# A nanobody against a bacterial cupin domain

Our target is a cupin 2 conserved barrel domain-containing protein from Pseudomonadota, possibly one domain of a longer chain.

Target sequence: MRVTSPSSASNMRNILQIMPHVMRYNRITRVQTVRKKMKTYVSKAFSAEKAWGALDIANFEGTTVRLHWTDRPYKWHINDGQEVFAVMDGCVDMHYKEAGETKTIRLETGDIFYASIGTEHVAHPQGEARVLVIEKEGSV

Starting nanobody: QVQLQESGGGLVQAGGSLRLSCAVSGITFSRYRLYWYRQAPGKQRELVAIISRSSLTAYADSAKGRFTISRDNTKNTVYLQMDNLKPEDTAVYYCNADRGPDDYWGQGTQVTVSS

Backbone model:
Amino acid sequence: MRVTSPSSASNMRNILQIMPHVMRYNRITRVQTVRKKMKTYVSKAFSAEKAWGALDIANFEGTTVRLHWTDRPYKWHINDGQEVFAVMDGCVDMHYKEAGETKTIRLETGDIFYASIGTEHVAHPQGEARVLVIEKEGSV
Amino acid sequence: QVQLQESGGGLVQAGGSLRLSCAVSGITFSRYRLYWYRQAPGKQRELVAIISRSSLTAYADSAKGRFTISRDNTKNTVYLQMDNLKPEDTAVYYCNADRGPDDYWGQGTQVTVSS
């Protein structure tokens, strides 16, 4: 599989401004009354009716966090956006294209896979797996 | 109700061309990845081409340079232009629309390439 893209993609936010704490005091945003809502998710206890079924965890201004359950491979696809793929339970063989070659990396529980726009890949769980996926809303 | 209807298959001489179409209804077409697969007699179904929601494309090695996948979101249709066809391209071709948990298949269209 080879990805073809008619456009370039760049949108990196890599600035963390820890040092100017004093400057941030001048821009203190008023904290309104926040309704506390806490929920615990036990990833290894989650299952879905279909492989890769998801539980919505959070949406941070258009970035979704979803927990997936699966016992079967997904299919090859090309990312329309950035994706963070964290193995929460089980083990996943990730097959991906790099420089025209298919490569495979085994992701154990706790391992994280990052995929940029245009990444062609497919995830193969080894048995049941639970995966936390962080990506732009609508990217599925 | 979701429907995927392939068309454009048929008999063609080696070296010829065909354009397959797959008309999709019952979903928000622009939100789906589109695929073409094929299955020759006695063989497993194999991936031929992918087009993402933003029209990024990828091809199986056997199709590279000869086949072109495209989509028209105004017509809810995905296409496969197949050029320089070879007898080994003979297969039933299936379109597939996928959005993670949603996975829909067409009935297939036969392509037969004679020498």

The site centers on target residues Tyr74, Lys75, Trp76, His77, Ile78, Asn79 and Asp80, a stretch running from loop to strand and back to loop. Ile117, Glu120 and the chain's tip, Gly138 to Val140, also contribute. The nanobody approaches with all three CDR loops and some framework; its numbering is sequential and follows no antibody scheme.

All the structures and effects we discuss come from computation, with no experiment behind them. Each variant is compared with the parent sequence, the best design up to that point.

## 1. Arginine 99 to tyrosine

We begin in the nanobody's CDR3, where Arg99 only grazes the target's Tyr74 and Val140. With tyrosine here, the variant comes out behind in the prediction. It has no reliably modelled pose, and such faint original contacts do not explain the loss.

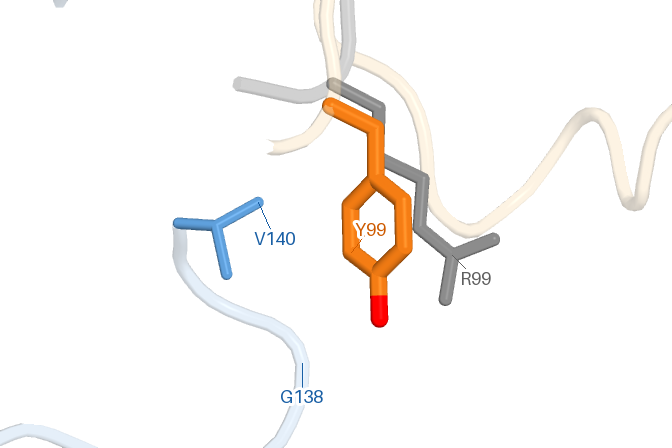
Arginine 99 to tyrosine near target Gly138 and Val140, with the old side chain gray, the new one orange and target residues blue. Only one of the repeated predictions is pictured each time, with dashes for its possible hydrogen bonds; the description keeps to bonds found in a majority of the models.

## 2. Threonine 28 to isoleucine

Thr28, in CDR1, has no lasting contact with the target. Changing it to isoleucine leaves predicted binding about the same. Isoleucine finds no partner either, so its extra hydrophobic surface presumably goes unused. We keep the parent sequence.

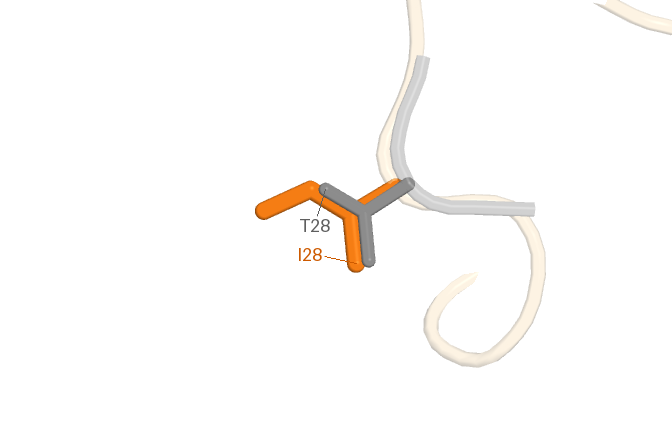
Threonine 28 to isoleucine, with no target residue close enough to draw.

## 3. Arginine 33 to proline, threonine 57 to alanine

In CDR1, Arg33 hydrogen-bonds to the target's Tyr74 and lies against that ring, His77 and Val140. Thr57, in CDR2, just brushes target Ile78. Together, the mutations are predicted to impair binding, and no dependable pose emerges. Proline lacks arginine's reach and constrains the backbone, making it the likelier cause, though we cannot separate the two.

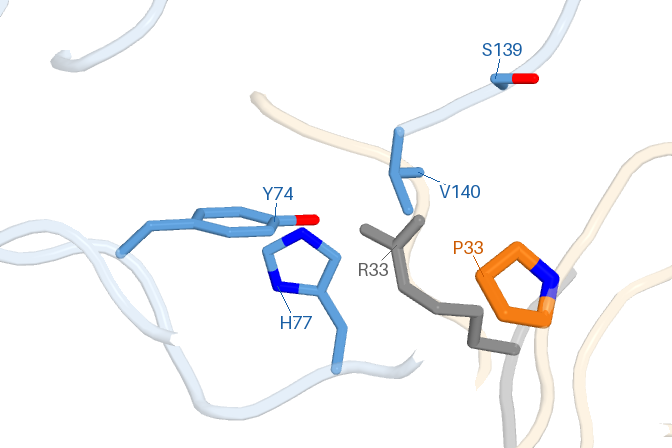
Arginine 33 to proline, with target Tyr74, His77, Ser139 and Val140.

## 4. Aspartate 98 to phenylalanine

Asp98, in CDR3, hydrogen-bonds to the target's Tyr74 and rests against Lys75, with which it forms a salt bridge. The phenylalanine variant is predicted to bind far more tightly and becomes the parent sequence.

Phe98 packs against both target residues. Elsewhere in the nanobody, Tyr37 gains a hydrogen bond to target Lys75, and Arg53 and Ser54 settle against target Ser139 and Asp80, respectively, while Arg33 and Gly100 lose their bonds to Tyr74. Why might giving up a salt bridge pay? Lysine has a long hydrocarbon stem, and covering that stem and a tyrosine ring may be worth more than polar bonds that compete with water.

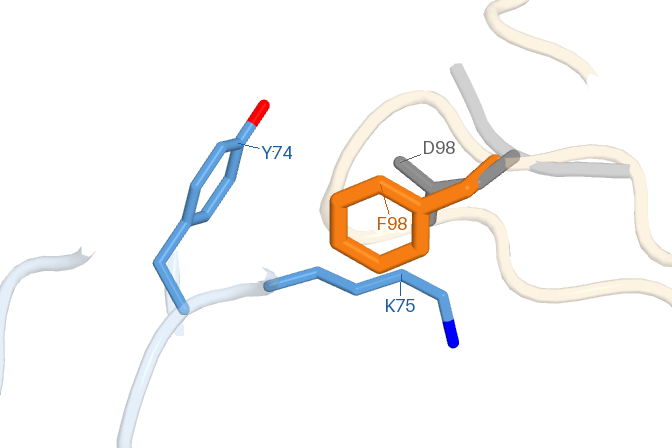
Aspartate 98 to phenylalanine, with target Tyr74 and Lys75.

## 5. Threonine 28 to isoleucine

We revisit this mutation with Phe98 in place, where Thr28 still makes no steady target contact. The prediction is essentially unchanged. Ile28 also stays clear of the target, suggesting that this position lies outside the interface, and we leave the mutation out.

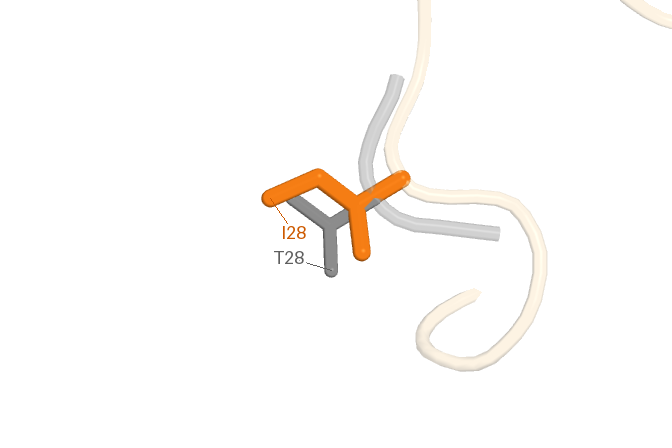
Threonine 28 to isoleucine, again with no target residue within drawing range.

## 6. Serine 54 to tyrosine, phenylalanine 98 to tyrosine

Ser54, in CDR2, hydrogen-bonds to the target's Asp80 through both backbone and side chain, while Phe98 covers target Tyr74 and Lys75. This variant is predicted to bind more weakly.

Tyr98 keeps the same partners, but Tyr54 retains only the backbone bond and packing against Asp80. The nanobody's Tyr37 and Asn96 also lose contacts with Lys75. Serine's short reach may suit the carboxylate better, although either mutation could be responsible.

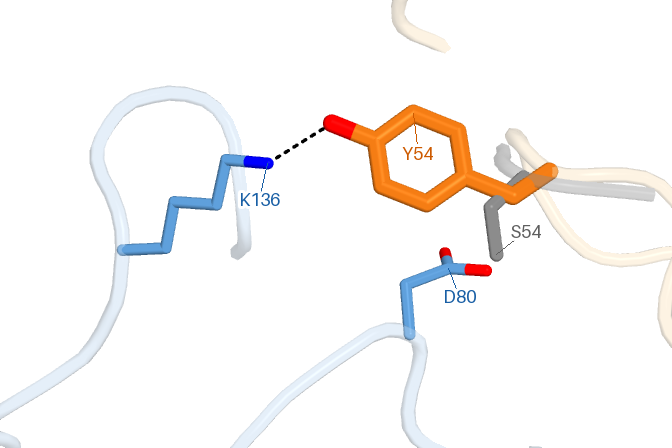
Serine 54 to tyrosine, with target Asp80 and Lys136.

## 7. Serine 52 to arginine

Ser52 provides another CDR2 hydrogen bond to the target's Asp80. Arginine comes out far behind in the prediction, with no trustworthy pose. Opposite charges can attract, but there is probably too little room here for so long a side chain.

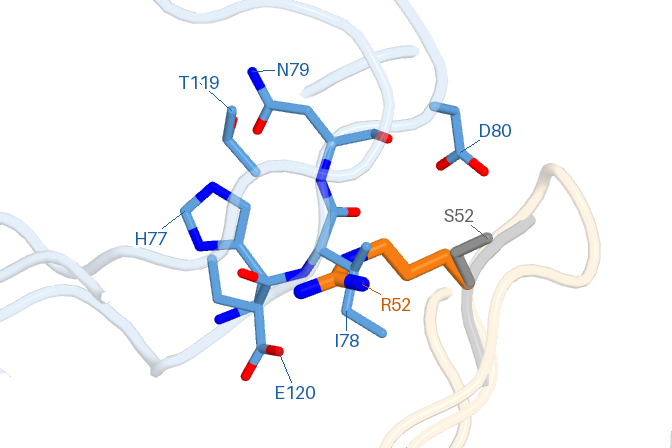
Serine 52 to arginine, laid onto the parent's pose near target Ile78, Asn79, Asp80 and Glu120.

## 8. Isoleucine 50 to methionine

Ile50, in CDR2, sits against the target's Trp76 and Ile78. Methionine is predicted to impair binding severely, and the complex cannot be modelled with confidence. Both side chains are hydrophobic, so shape seems to matter: compact, branched isoleucine may fit this patch in a way that long, flexible methionine cannot.

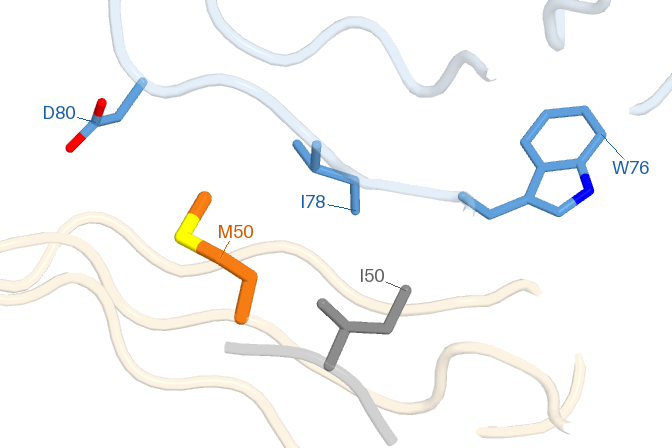
Isoleucine 50 to methionine, with target Trp76, Ile78 and Asp80.

## 9. Tyrosine 35 to valine

Tyr35, in CDR1, leans on the target's Lys75 and hydrogen-bonds to the backbone of Trp76. With valine, the nanobody is predicted to bind much more weakly and has no convincing pose. Valine is short and lacks a hydroxyl, so it likely forfeits both interactions.

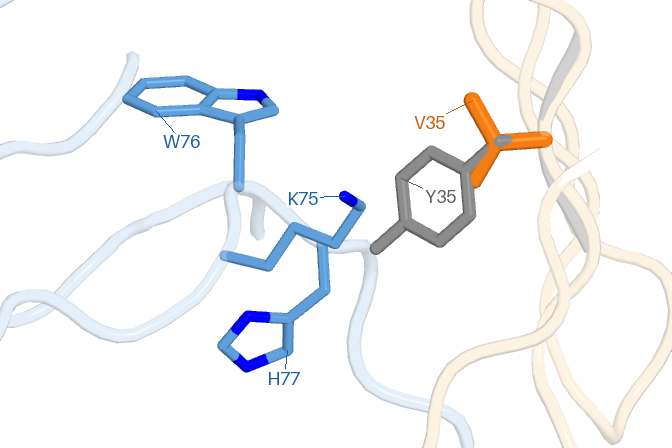
Tyrosine 35 to valine, overlaid on the parent's pose beside target Lys75, Trp76 and His77.

## 10. Phenylalanine 98 to tryptophan

Next we enlarge the nanobody's ring against target Tyr74 and Lys75. The variant comes out roughly level in the prediction, so Phe98 stays. Trp98 preserves the packing and adds a hydrogen bond to Tyr74, while the nanobody's Asp103 loses its salt bridge to Lys75. These changes may offset each other, and a larger aromatic appears to be tolerated.

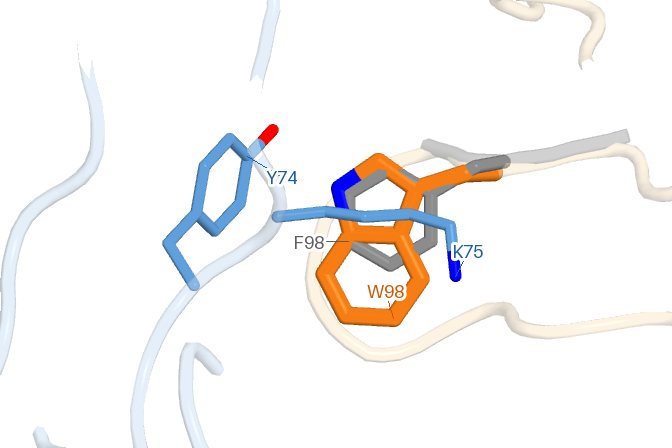
Phenylalanine 98 to tryptophan, with target Tyr74 and Lys75.

## 11. Arginine 33 to glutamine, phenylalanine 98 to proline

In the parent sequence, Arg33 contacts the target's His77 and hydrogen-bonds to the backbone of Val140; Phe98 lies against target Tyr74 and Lys75. The pair falls far behind in the prediction, without a reliable pose. Proline removes the ring and may distort CDR3, which could be explanation enough. We cannot judge glutamine from this pairing.

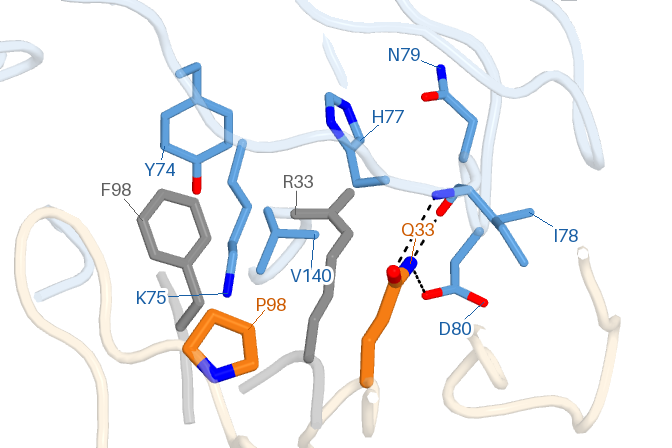
Arginine 33 to glutamine and phenylalanine 98 to proline, with target Tyr74, Lys75, His77 and Val140 among those drawn.

## 12. Phenylalanine 98 to arginine

Here a single mutation replaces the ring covering target Tyr74 and Lys75. Predicted binding is much weaker, and the pose becomes uncertain. Arginine gives up the hydrophobic ring and would bring a positive charge near the target's lysine, both plausible penalties.

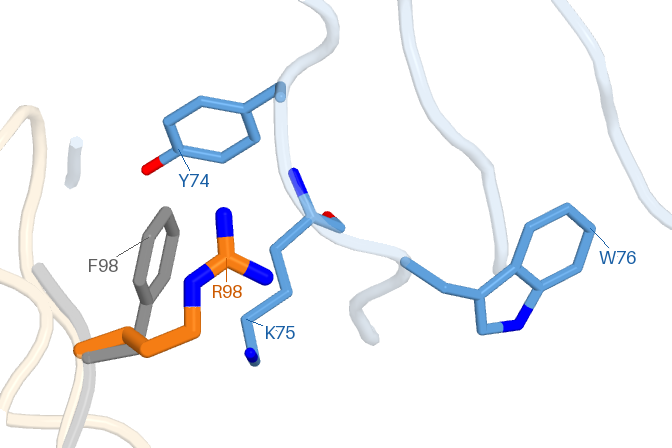
Phenylalanine 98 to arginine, placed on the parent's pose near target Tyr74, Lys75 and Trp76.

## 13. Arginine 33 to tyrosine, asparagine 96 to glutamine

Arg33 reaches the target's His77 and Val140, and Asn96, in CDR3, hydrogen-bonds to target Lys75. These mutations are predicted to impair binding.

The pose shifts. Gln96 keeps the lysine bond, while Tyr33 touches Val140 and hydrogen-bonds to target Asp80, which loses its bond to the nanobody's Ser54 backbone. Framework Asp61 gains a salt bridge to target Lys97, but the nanobody's like-charged Lys64 approaches it too. Either the rigid ring or the longer amide may be displacing the nanobody.

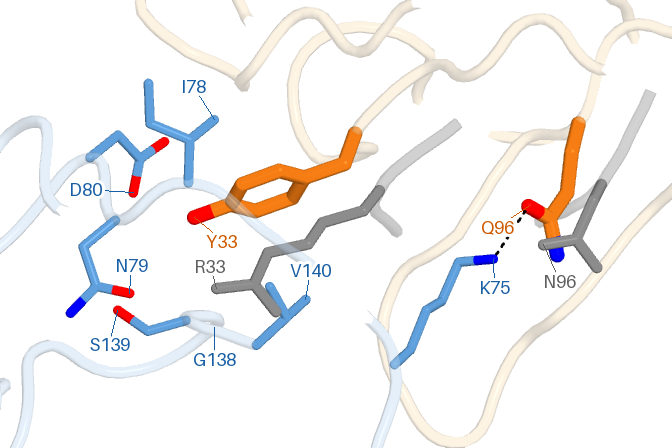
Arginine 33 to tyrosine and asparagine 96 to glutamine, with target Lys75, Asp80 and Val140 among those shown.

## 14. Threonine 57 to arginine

Thr57 makes only glancing contact with the target's Ile78. Arginine is predicted to bind about as tightly and is not carried forward. Its contact is just as slight, so it probably points toward solvent. The nanobody's Arg33 and Arg53 lose contacts with target Gly138 to Val140, at no evident cost.

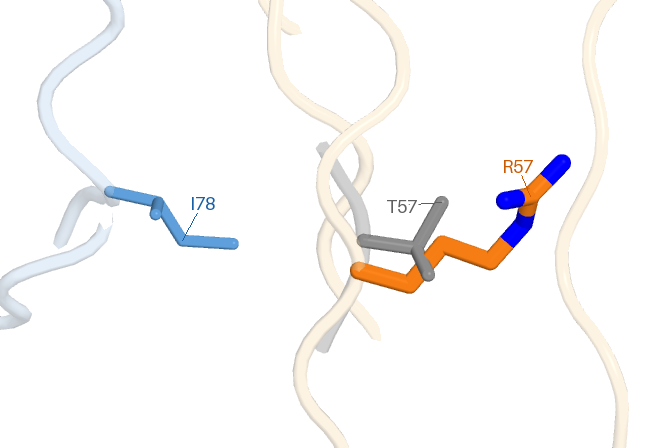
Threonine 57 to arginine, with target Ile78.

## 15. Serine 54 to asparagine, phenylalanine 98 to aspartate

Ser54 holds the target's Asp80, and Phe98 covers target Tyr74 and Lys75. Changing both is predicted to weaken binding greatly, leaving no credible pose. Restoring aspartate presumably surrenders the gain from variant 4. Yet the starting nanobody has a defined interface with Asp98, so Asn54 may do additional harm.

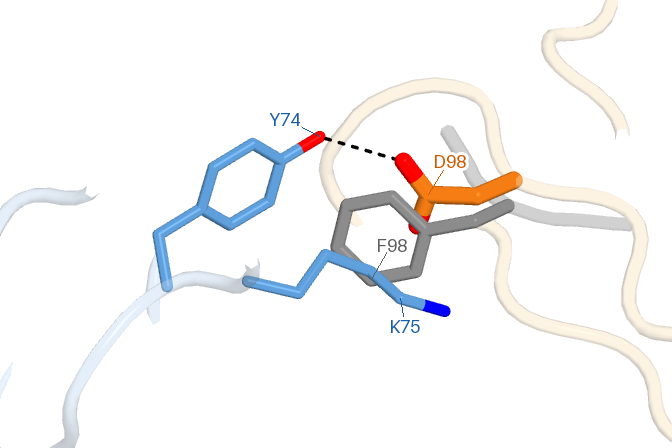
Phenylalanine 98 to aspartate, with target Tyr74 and Lys75.

## 16. Tyrosine 35 to phenylalanine, serine 52 to alanine

Each mutation removes a hydroxyl. Tyr35 bonds to the target's Trp76 backbone while resting on Lys75, and Ser52 bonds to target Asp80. The variant comes out far behind in the prediction, and its placement is unreliable. Since the shapes hardly change, we can infer that at least one of these hydrogen bonds matters, though not which.

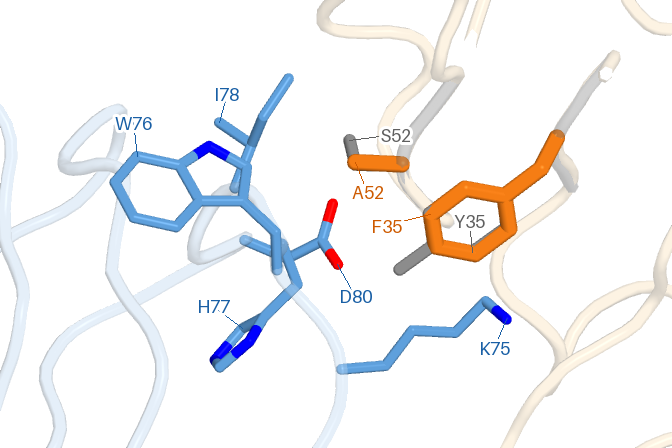
Tyrosine 35 to phenylalanine and serine 52 to alanine, laid onto the parent's pose near target Lys75, Trp76 and Asp80.

## 17. Arginine 33 to glutamine, asparagine 96 to serine

Again we alter Arg33, which touches target His77 and Val140, and Asn96, which bonds to target Lys75. This combination is predicted to improve binding and becomes the parent sequence.

Gln33 packs against His77 and Val140 and hydrogen-bonds to the target's Ile78 backbone; Ser96 keeps the lysine bond. The nanobody's Leu47, Ala58 and Phe98 gain contacts with target Trp76, Glu120 and Val140, respectively. Meanwhile, its Arg53 loses a salt bridge to target Asp80, and its Tyr37 a hydrogen bond to Lys75. Shorter polar side chains may allow a closer fit, but the credit belongs to the pair. The result also points to proline as the trouble in variant 11.

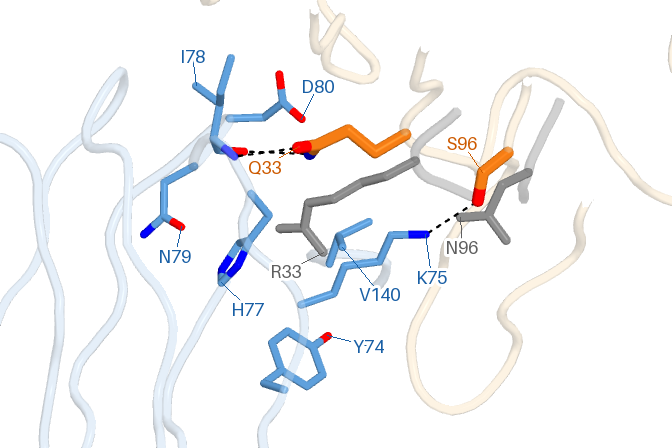
Arginine 33 to glutamine and asparagine 96 to serine, with target Lys75, His77, Ile78 and Val140 among those drawn.

## 18. Glutamine 33 to phenylalanine

Gln33 combines packing against target His77 and Val140 with its bond to the Ile78 backbone. Phenylalanine is predicted to bind far more weakly, so we retain glutamine.

Phe33 touches all three residues, but its ring cannot supply that hydrogen bond. The nanobody's Leu47 and Phe98 lose their contacts with target Trp76 and Val140, although Arg53 regains its salt bridge and Pro101 reaches target Lys50. Together with variant 13, this suggests that a bulky ring fits poorly here.

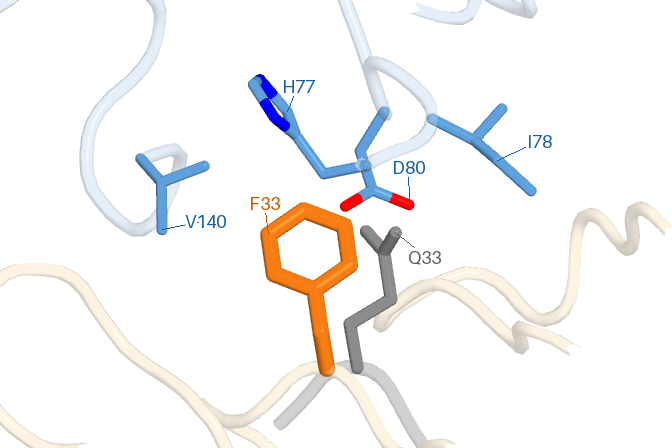
Glutamine 33 to phenylalanine, with target His77, Ile78, Asp80 and Val140.

## What this target wants

The best design is variant 17, carrying Gln33, Ser96 and Phe98. It comes out far ahead of the starting nanobody in the prediction, with a confidently modelled interface.

Final sequence: QVQLQESGGGLVQAGGSLRLSCAVSGITFSRYQLYWYRQAPGKQRELVAIISRSSLTAYADSAKGRFTISRDNTKNTVYLQMDNLKPEDTAVYYCSAFRGPDDYWGQGTQVTVSS

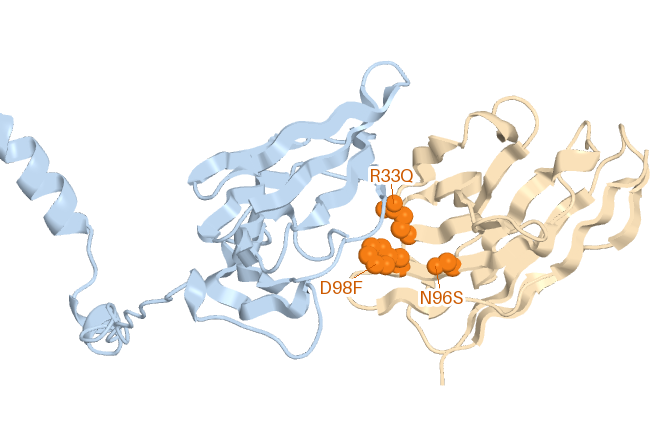
The whole final complex, with the target pale blue, the nanobody pale orange and side chains that differ from the start as orange spheres.

Against the target's Tyr74 and Lys75, the predictions favor an aromatic at nanobody position 98, either phenylalanine or tryptophan, with polar partners such as Ser96 and Asp103 meeting the lysine's charge. In the middle, they favor Tyr35 and the flexible, polar Gln33, both bonding to target backbone, and branched Ile50 against target Trp76 and Ile78. At target Asp80, they favor keeping the small hydroxyl side chains of Ser52 and Ser54.

They argue against charged residues at nanobody position 98, rings at 33, bulk at 52, methionine at 50 and valine at 35. Removing the hydroxyls at 35 and 52 together also looks costly, as do both pairings that introduce proline. The mutations tried alone at positions 28 and 57 make little predicted difference.